User: The target is the probable bacterial chemoreceptor glutamine deamidase CheD.

Target sequence: MAKQSINGESATAPCSGDRSKFYLHPGQLFVSPESCAVTTILGSCVSVCLWDPLTEIGGINHFLLPMDVGDDQASLRFGNHAVRELIEEILGLGAEQMRLRAKLFGGACVLEAFRSRENHLGTKNVQIAREVLQAADIPIVGHDVGGDRGRKLIFHTDNGSAWIKQL

Starting nanobody, numbered sequentially: QVQLVESGGGLVQAGGSLRLSCAASGFTGPIYGFAWYRQAPGKEREWVAAISTRNGFTKYADSVKGRFTISRDNAKNTVYLQMNSLKPEDTAVYYCYVKRGGKYWGQGTQVTVSA

Backbone model:
Amino acid sequence: MAKQSINGESATAPCSGDRSKFYLHPGQLFVSPESCAVTTILGSCVSVCLWDPLTEIGGINHFLLPMDVGDDQASLRFGNHAVRELIEEILGLGAEQMRLRAKLFGGACVLEAFRSRENHLGTKNVQIAREVLQAADIPIVGHDVGGDRGRKLIFHTDNGSAWIKQL
Amino acid sequence: QVQLVESGGGLVQAGGSLRLSCAASGFTGPIYGFAWYRQAPGKEREWVAAISTRNGFTKYADSVKGRFTISRDNAKNTVYLQMNSLKPEDTAVYYCYVKRGGKYWGQGTQVTVSA
């Protein structure tokens, strides 16, 4: 019988059942009122996974950089904007903010030259996600962040199940 | 000014059909999704259906699955609810909903299904 862990490693990929399957690319955001299984690959990038357990509406992003340093345009590549927009889209489908739960994945330092850095890009990406989620009063109920290996993540948008395979 | 204007409600016999519309205007940014809610006499407002404007995915409350269809016209910022095989328990005021910065509700349209 396959072992399933919401916040841990599993040798066996989860059964996605009847869920529609999607792949999420860096800089993208995916929100669905429908139950979906979303796969993404993470290095120093971070995915925030959000869902409302009652309505089963959820979503996931994949951002690359912590903050927009440009002059007037925000993009989903930046964590400060990407996490706020993820929240807004989920709420726009009828989820309630006080019911939202979060999981946080990624933020590795896969480039050897940067592993000795005390505040590498992966760490900065994790921190901005924590800050935005905390400001929105959304609890992080699971995480697998940091380290020096990439991750394959599969997230189920309806119930928040998440599986990680280190690469 | 932000406005949500519903139309299409009315009186119909059980087994009949109605199509609701909701036109959105006055939003300064993109609308990411629409939802329909309903409130029957003496009950709390309940979620009925939602649609994403980004990818078109939909979800329905169990009580309406297979009978109701939500759809959208992004160019018109308009959402529709096709209601088929109506039952007396579908009688309610139906509300269009958008969350974008704030919560926005239409004024509601009455649907009454007679036995």

Expert: Every structure here, and every gain or loss in binding, is a computational estimate rather than a measurement.

User: The binder's Y97, in CDR3, grazes target L91 and G92. Does Y97->A reduce predicted binding?

Expert: Yes, it reduces it. The mutant has no reliable placement on the target. Such light contacts hardly explain that, though the ring may also support the binder's own loop.

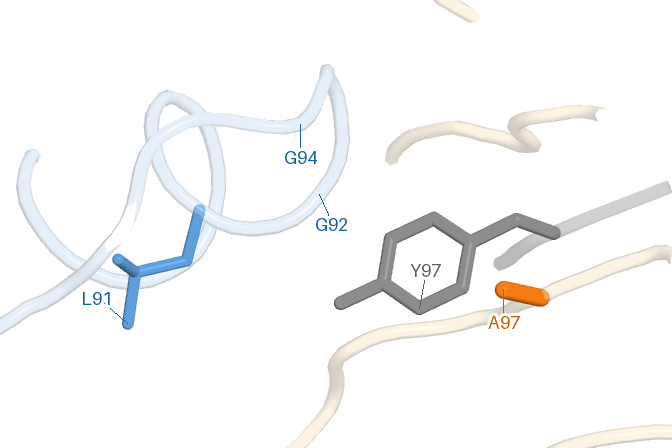
Y97->A beside target L91, G92 and G94, with the old side chain gray, the new one orange and target residues blue. The close-ups each come from a single predicted structure, whose polar contacts are dashed; the text goes by what most predictions agree on, which may be fewer bonds.

User: In CDR2, R54 forms a salt bridge with target E89. Does R54->A push the expected affinity up or down?

Expert: Down, and the binding position becomes uncertain. Alanine has neither the reach nor the charge to pair with glutamate, so the missing bridge is the likely cause.

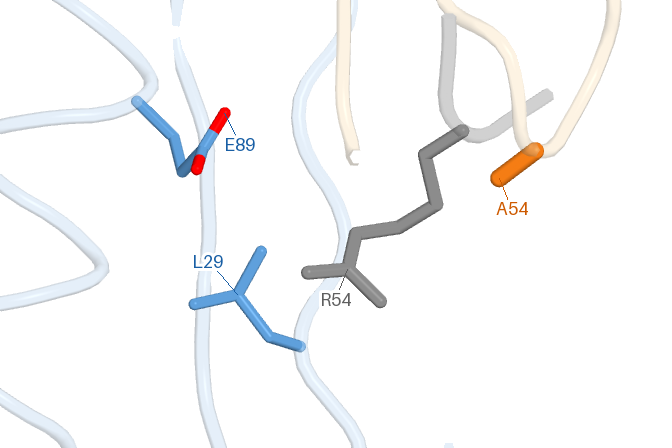
R54->A with target L29 and E89.

User: R100, in CDR3, has a salt bridge to target E85. Does R100->Y impair binding in the model?

Expert: Yes, predicted binding is impaired, and no dependable complex emerges. Tyrosine gives up the bridge, but its bulky ring may also simply suit this loop poorly.

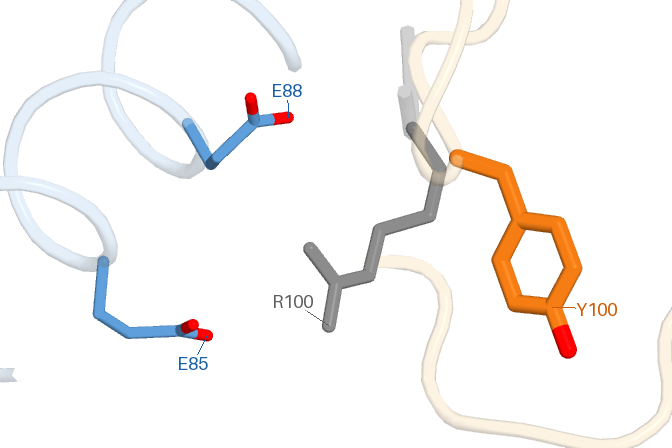
R100->Y with target E85 and E88.

User: CDR1's G33 brushes target G92 and L93. Does the G33->Y mutant gain or lose predicted affinity compared with the incumbent?

Expert: It loses affinity in the prediction, and its orientation is unresolved. A large ring probably cannot fit this close to the target's helix.

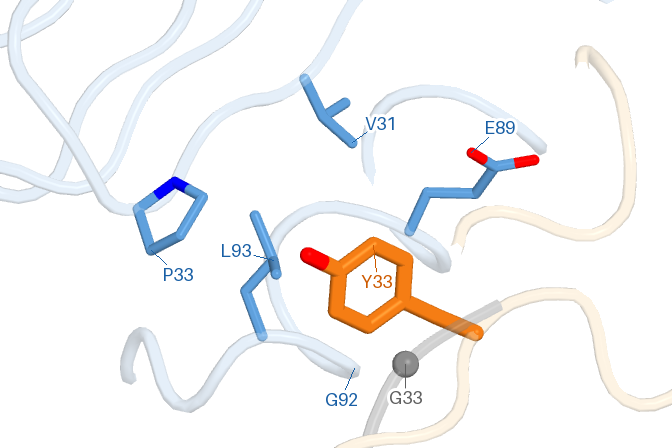
Binder G33->Y with target V31, P33, E89, G92 and L93.

User: Take the same glycine, still just brushing target G92 and L93. True or false: G33->P would favor binding in the model.

Expert: True, and this mutant becomes the incumbent. The proline rests against target E89, G92 and L93. Elsewhere, the binder's R54 gains packing against target E89, and its Y97 against target G92. Proline's compact ring plausibly fills a shallow space where tyrosine is too large, and it may also stiffen CDR1.

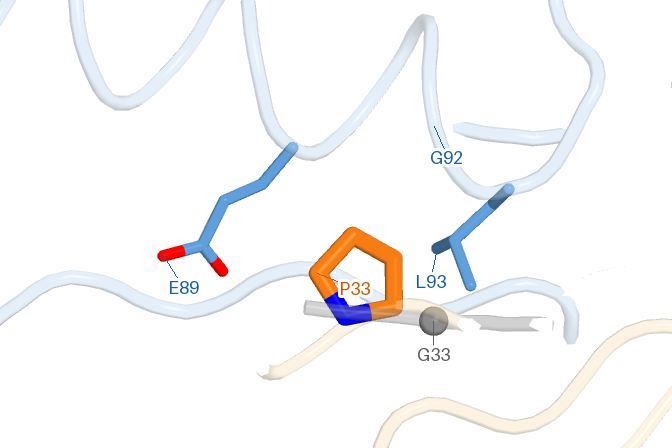
G33->P with target E89, G92 and L93.

User: CDR1's Y32 now lies against target E89, and CDR2's F57 against target F22, F30, P33, E34 and C36. Is the mutant with Y32->K and F57->I a predicted improvement over the incumbent?

Expert: Yes, an improvement, and both swaps carry forward. K32 only skims target E85. I57 keeps target F22, F30, P33 and E34, trading C36 for S32, while the binder's S52 gains packing against target V31. Lysine may suit the acidic helix, and isoleucine the largely nonpolar patch, but neither can be credited alone.

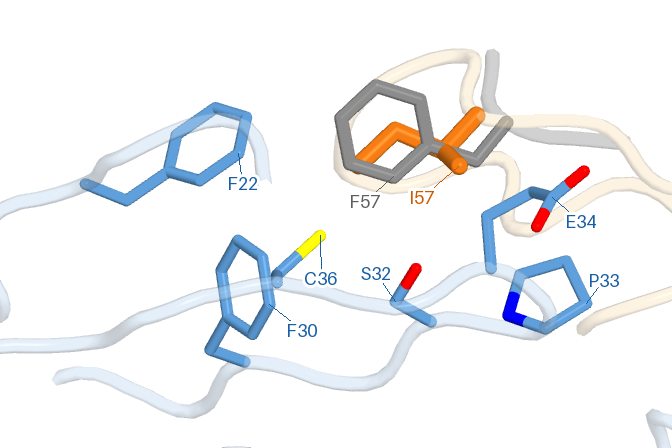
F57->I with target F22, F30, S32, P33, E34 and C36.

User: T53, in CDR2, makes no lasting contact with the target. Does T53->S reduce predicted binding?

Expert: Yes, sharply, leaving no trustworthy binding position. The contacts don't explain this. Threonine's methyl group may help shape the loop between S52 and R54, both of which do meet the target.

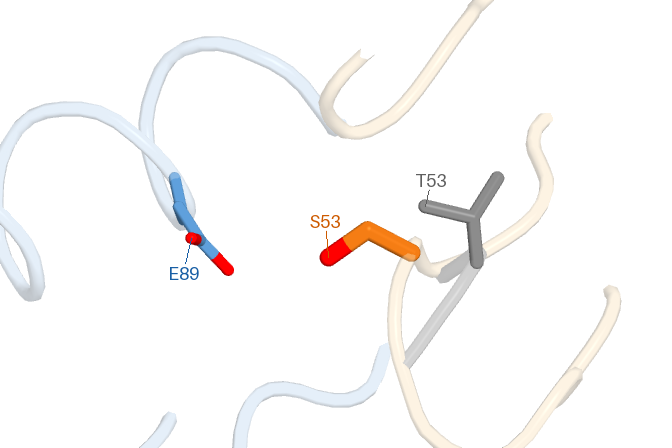
T53->S, overlaid on the incumbent's pose, near target E89.

User: CDR2's K59 leans on target P33 and hydrogen-bonds to the backbone of target T55. Would you expect K59->N to move affinity up or down?

Expert: Far down, by the prediction, with no settled complex. Asparagine can donate a hydrogen bond but is probably too short to make this one. It also removes a positive charge near target E34 and E56.

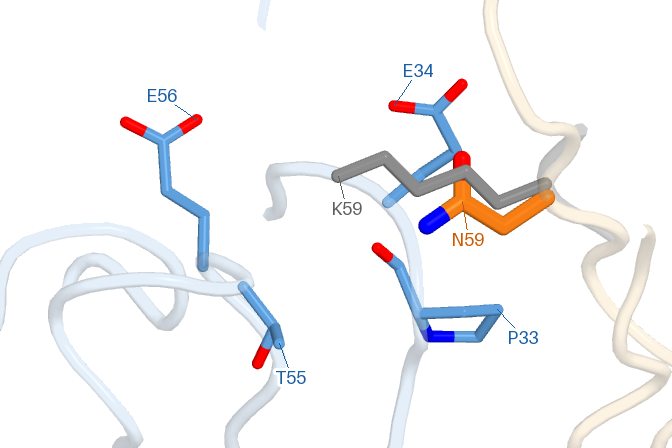
K59->N, overlaid on the incumbent's pose, with target P33, E34, T55 and E56.

User: In CDR1, P33 sits against target E89, G92 and L93, and A35 grazes the last two. Do P33->Q and A35->D together impair modelled binding?

Expert: Yes, the modelled binding is badly impaired, and the placement is unclear. Glutamine gives up proline's snug ring, while aspartate may bury a charge beside the target's leucine. Either or both could be responsible.

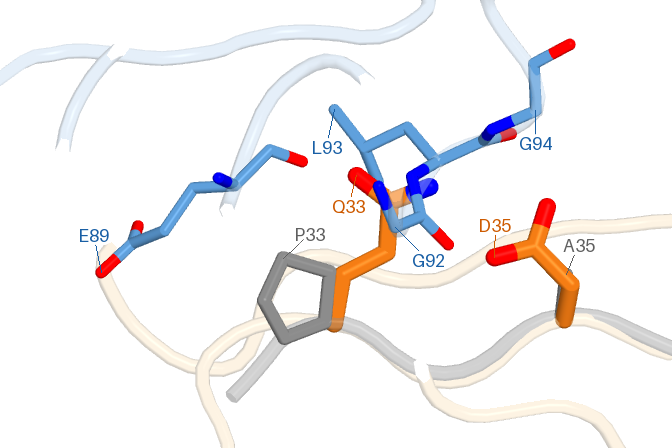
Binder P33->Q and A35->D, overlaid on the incumbent's pose, with target E89, G92, L93 and G94.

User: CDR2's S52 hydrogen-bonds to the backbone of target V31 and nestles against V31 and L93. Does S52->N gain or lose predicted affinity relative to the incumbent?

Expert: It is predicted to lose a great deal, and it finds no convincing fit. Serine seems just small enough to reach the backbone between two nonpolar side chains, where an amide would be cramped.

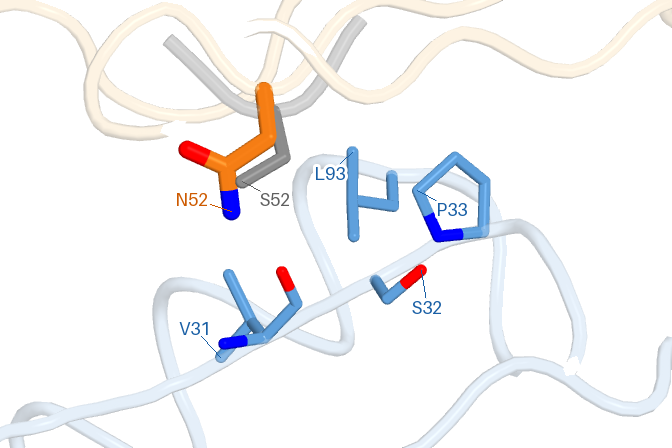
S52->N, overlaid on the incumbent's pose, with target V31, S32, P33 and L93.

User: The binder's P33 contacts target E89, G92 and L93, and the backbone of CDR3's G101 hydrogen-bonds to target E88. True or false: P33->F with G101->E would favor predicted binding.

Expert: False; the pair strongly disfavors it, and the model cannot place the binder with assurance. Phenylalanine may crowd the helix, as tyrosine seems to at that position. Glutamate could strain the glycine's turn or repel target E88. Their effects can't be separated.

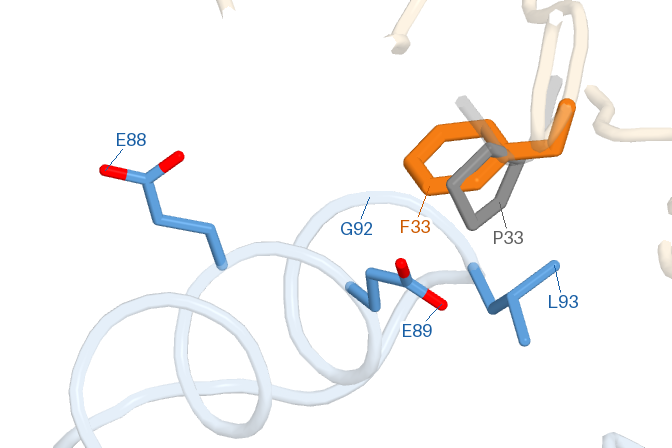
Binder P33->F with target E88, E89, G92 and L93.

User: The binder's I57 covers target F22, F30, S32, P33 and E34, and its K59 meets target P33 and the T55 backbone. Is I57->L with K59->R an improvement over the incumbent in the model?

Expert: No, it's a large predicted step backward, with no reliable docking. Both swaps preserve the general chemistry, so shape may be the issue: leucine branches differently, and arginine has a broader tip. Which matters more is unknown.

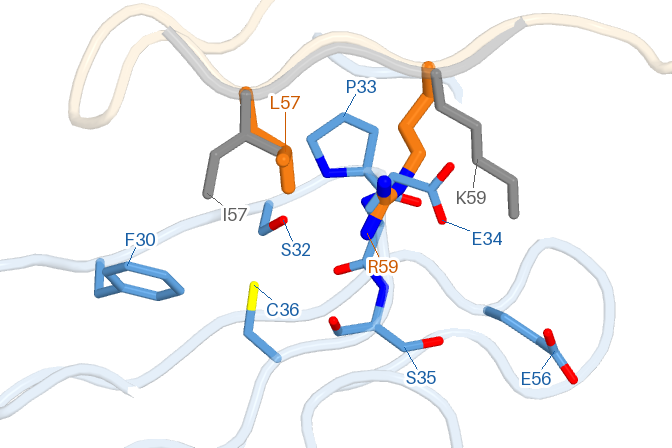
Binder I57->L and K59->R, overlaid on the incumbent's pose, with target F30, S32, P33, E34 and E56.

User: The binder's K59 still rests on target P33 and bonds to the T55 backbone. Does K59->M alone reduce expected binding?

Expert: Yes, it is expected to fall steeply, and the arrangement becomes doubtful. Methionine has similar length but no charged amine, whereas asparagine is polar but short. Together they suggest this site needs both reach and a donor at the tip.

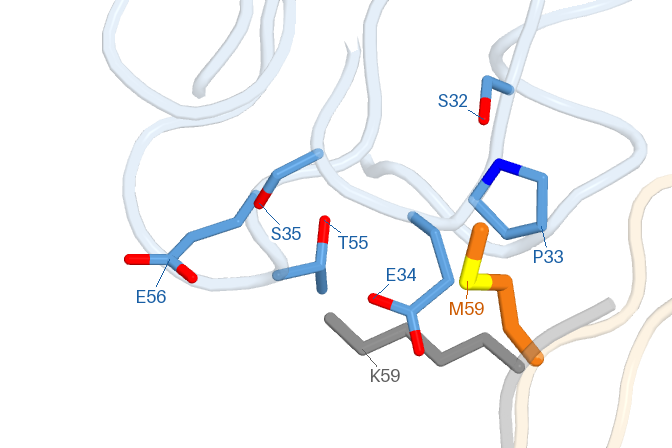
K59->M, overlaid on the incumbent's pose, with target P33, E34, T55 and E56.

User: CDR2's N55 hydrogen-bonds to the backbone of target V31, and CDR3's K103 lightly contacts target E96. Do N55->G and K103->P send predicted affinity up or down?

Expert: Well down, with no clear binding mode. Glycine has no side chain to offer the target's backbone, and proline removes a charge and may distort CDR3. The loss can't be assigned to either alone.

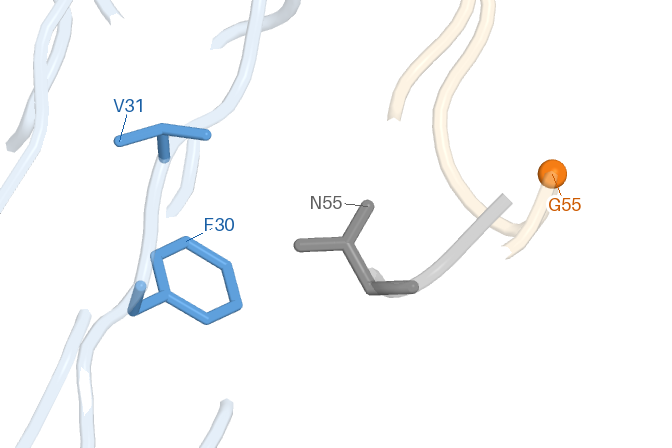
N55->G, overlaid on the incumbent's pose, with target F30 and V31.

User: T58, in CDR2, just brushes target P33 and E34. Does T58->I impair predicted binding?

Expert: Yes, severely, and the binder's position is uncertain. Those faint contacts don't account for it. Replacing the hydroxyl with a larger nonpolar group might disturb the strand carrying the binder's I57 and K59.

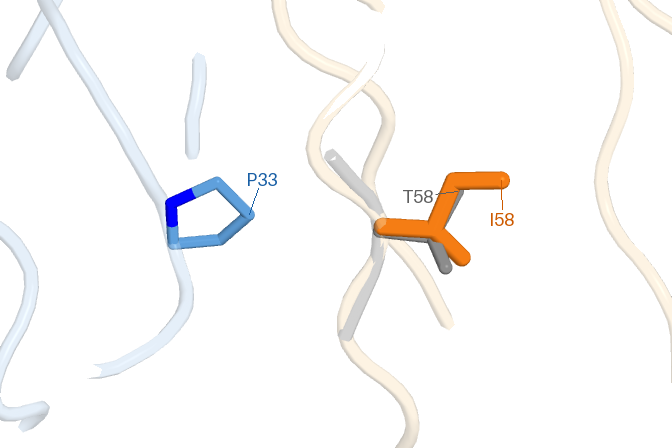
T58->I, overlaid on the incumbent's pose, near target P33.

User: CDR2's A50 sits against target L93. Does the A50->L mutant gain or lose modelled affinity compared with the incumbent?

Expert: It loses heavily in the model, and no credible complex forms. Alanine already reaches the target's leucine, so a larger side chain probably takes up the room that L93 needs.

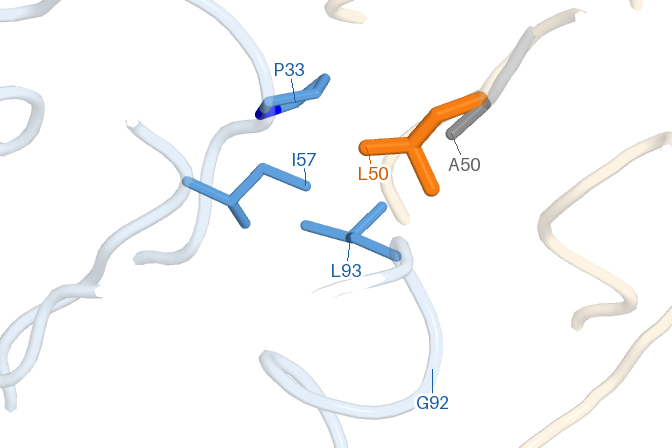
A50->L, overlaid on the incumbent's pose, with the target's P33, I57, G92 and L93.

User: The binder's I57 spans target F22, F30, S32, P33 and E34. True or false: I57->Y alone would favor binding in the prediction.

Expert: False; it would greatly disfavor predicted binding, leaving the placement unresolved. Phenylalanine fits here in the starting design, so a ring is not excluded in itself. Tyrosine's hydroxyl may be too long or too polar for the patch.

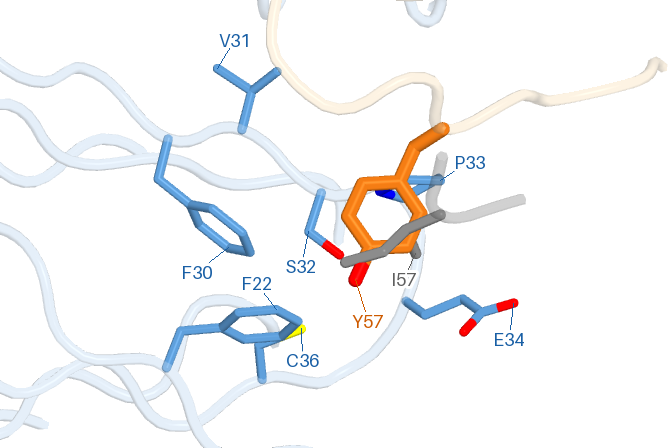
Binder I57->Y with target F22, F30, V31, S32, P33, E34 and C36.

User: In the incumbent, CDR3's R100 only grazes target E88. Is R100->E a predicted improvement?

Expert: Yes, an improvement, and it becomes the incumbent. E100 hydrogen-bonds through its backbone to target E88. Charge doesn't explain a gain beside an acidic helix, so the loop may simply sit better. The context also matters: the earlier tyrosine swap removes a salt bridge to target E85, which this arginine no longer makes.

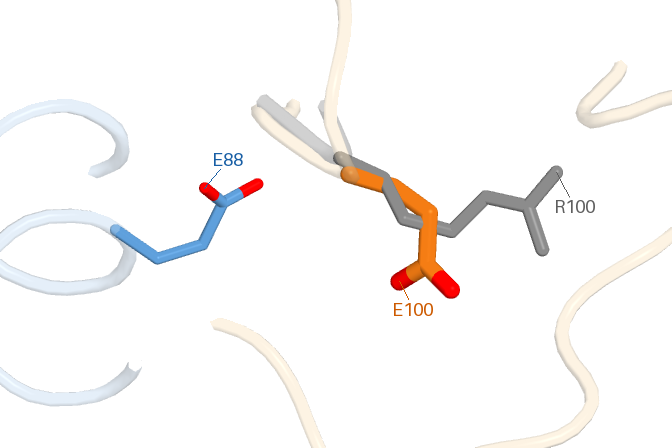
R100->E with target E88.

User: Which design is best overall?

Expert: That last mutant, which carries Y32->K, G33->P, F57->I and R100->E and is predicted to bind far better than the start. Its interface is modelled with confidence, and its K32 now forms a salt bridge with target E85.

Final sequence: QVQLVESGGGLVQAGGSLRLSCAASGFTGPIKPFAWYRQAPGKEREWVAAISTRNGITKYADSVKGRFTISRDNAKNTVYLQMNSLKPEDTAVYYCYVKEGGKYWGQGTQVTVSA

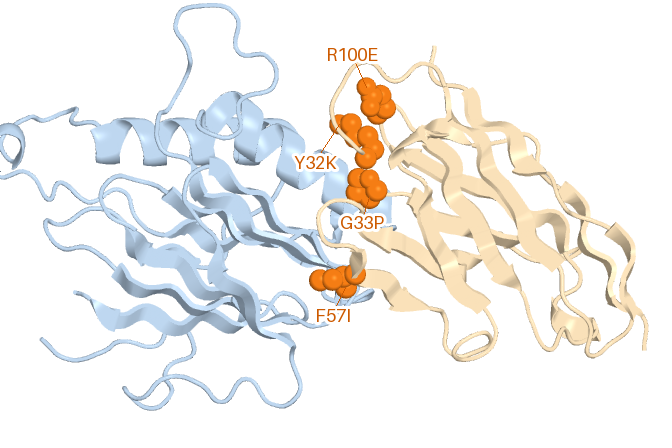
The whole final complex, with the target pale blue, the binder pale orange and the side chains that differ from the start as orange spheres.

User: What does this target want from a binder?

Expert: Along the target's acidic helix, the predictions favor positive side chains in specific places: binder R54 at E89 and, less directly tested, K32 at E85. Target E88 takes backbone hydrogen bonds from binder E100 and G101, with K99 alongside, so extra positive charge is not always useful.

Around target G92 and L93, they favor a close fit from compact binder residues P33, A50 and S52. The binder's Y97 lies against G92, and its framework W47 bonds to the L93 backbone.

On the target's neighboring strands, they favor small polar side chains, binder S52 and N55, at the V31 backbone, and nonpolar I57 over F22 and F30. Binder position 59 appears to need lysine's long reach and amine for the target's T55 backbone.

The predictions argue against aromatic bulk at binder position 33, larger side chains at 50 and 52, tyrosine at 57 or 100, and stripping R54, K59 or Y97. They also favor keeping the binder's T53 and T58, where even modest swaps cost much despite little contact with the target.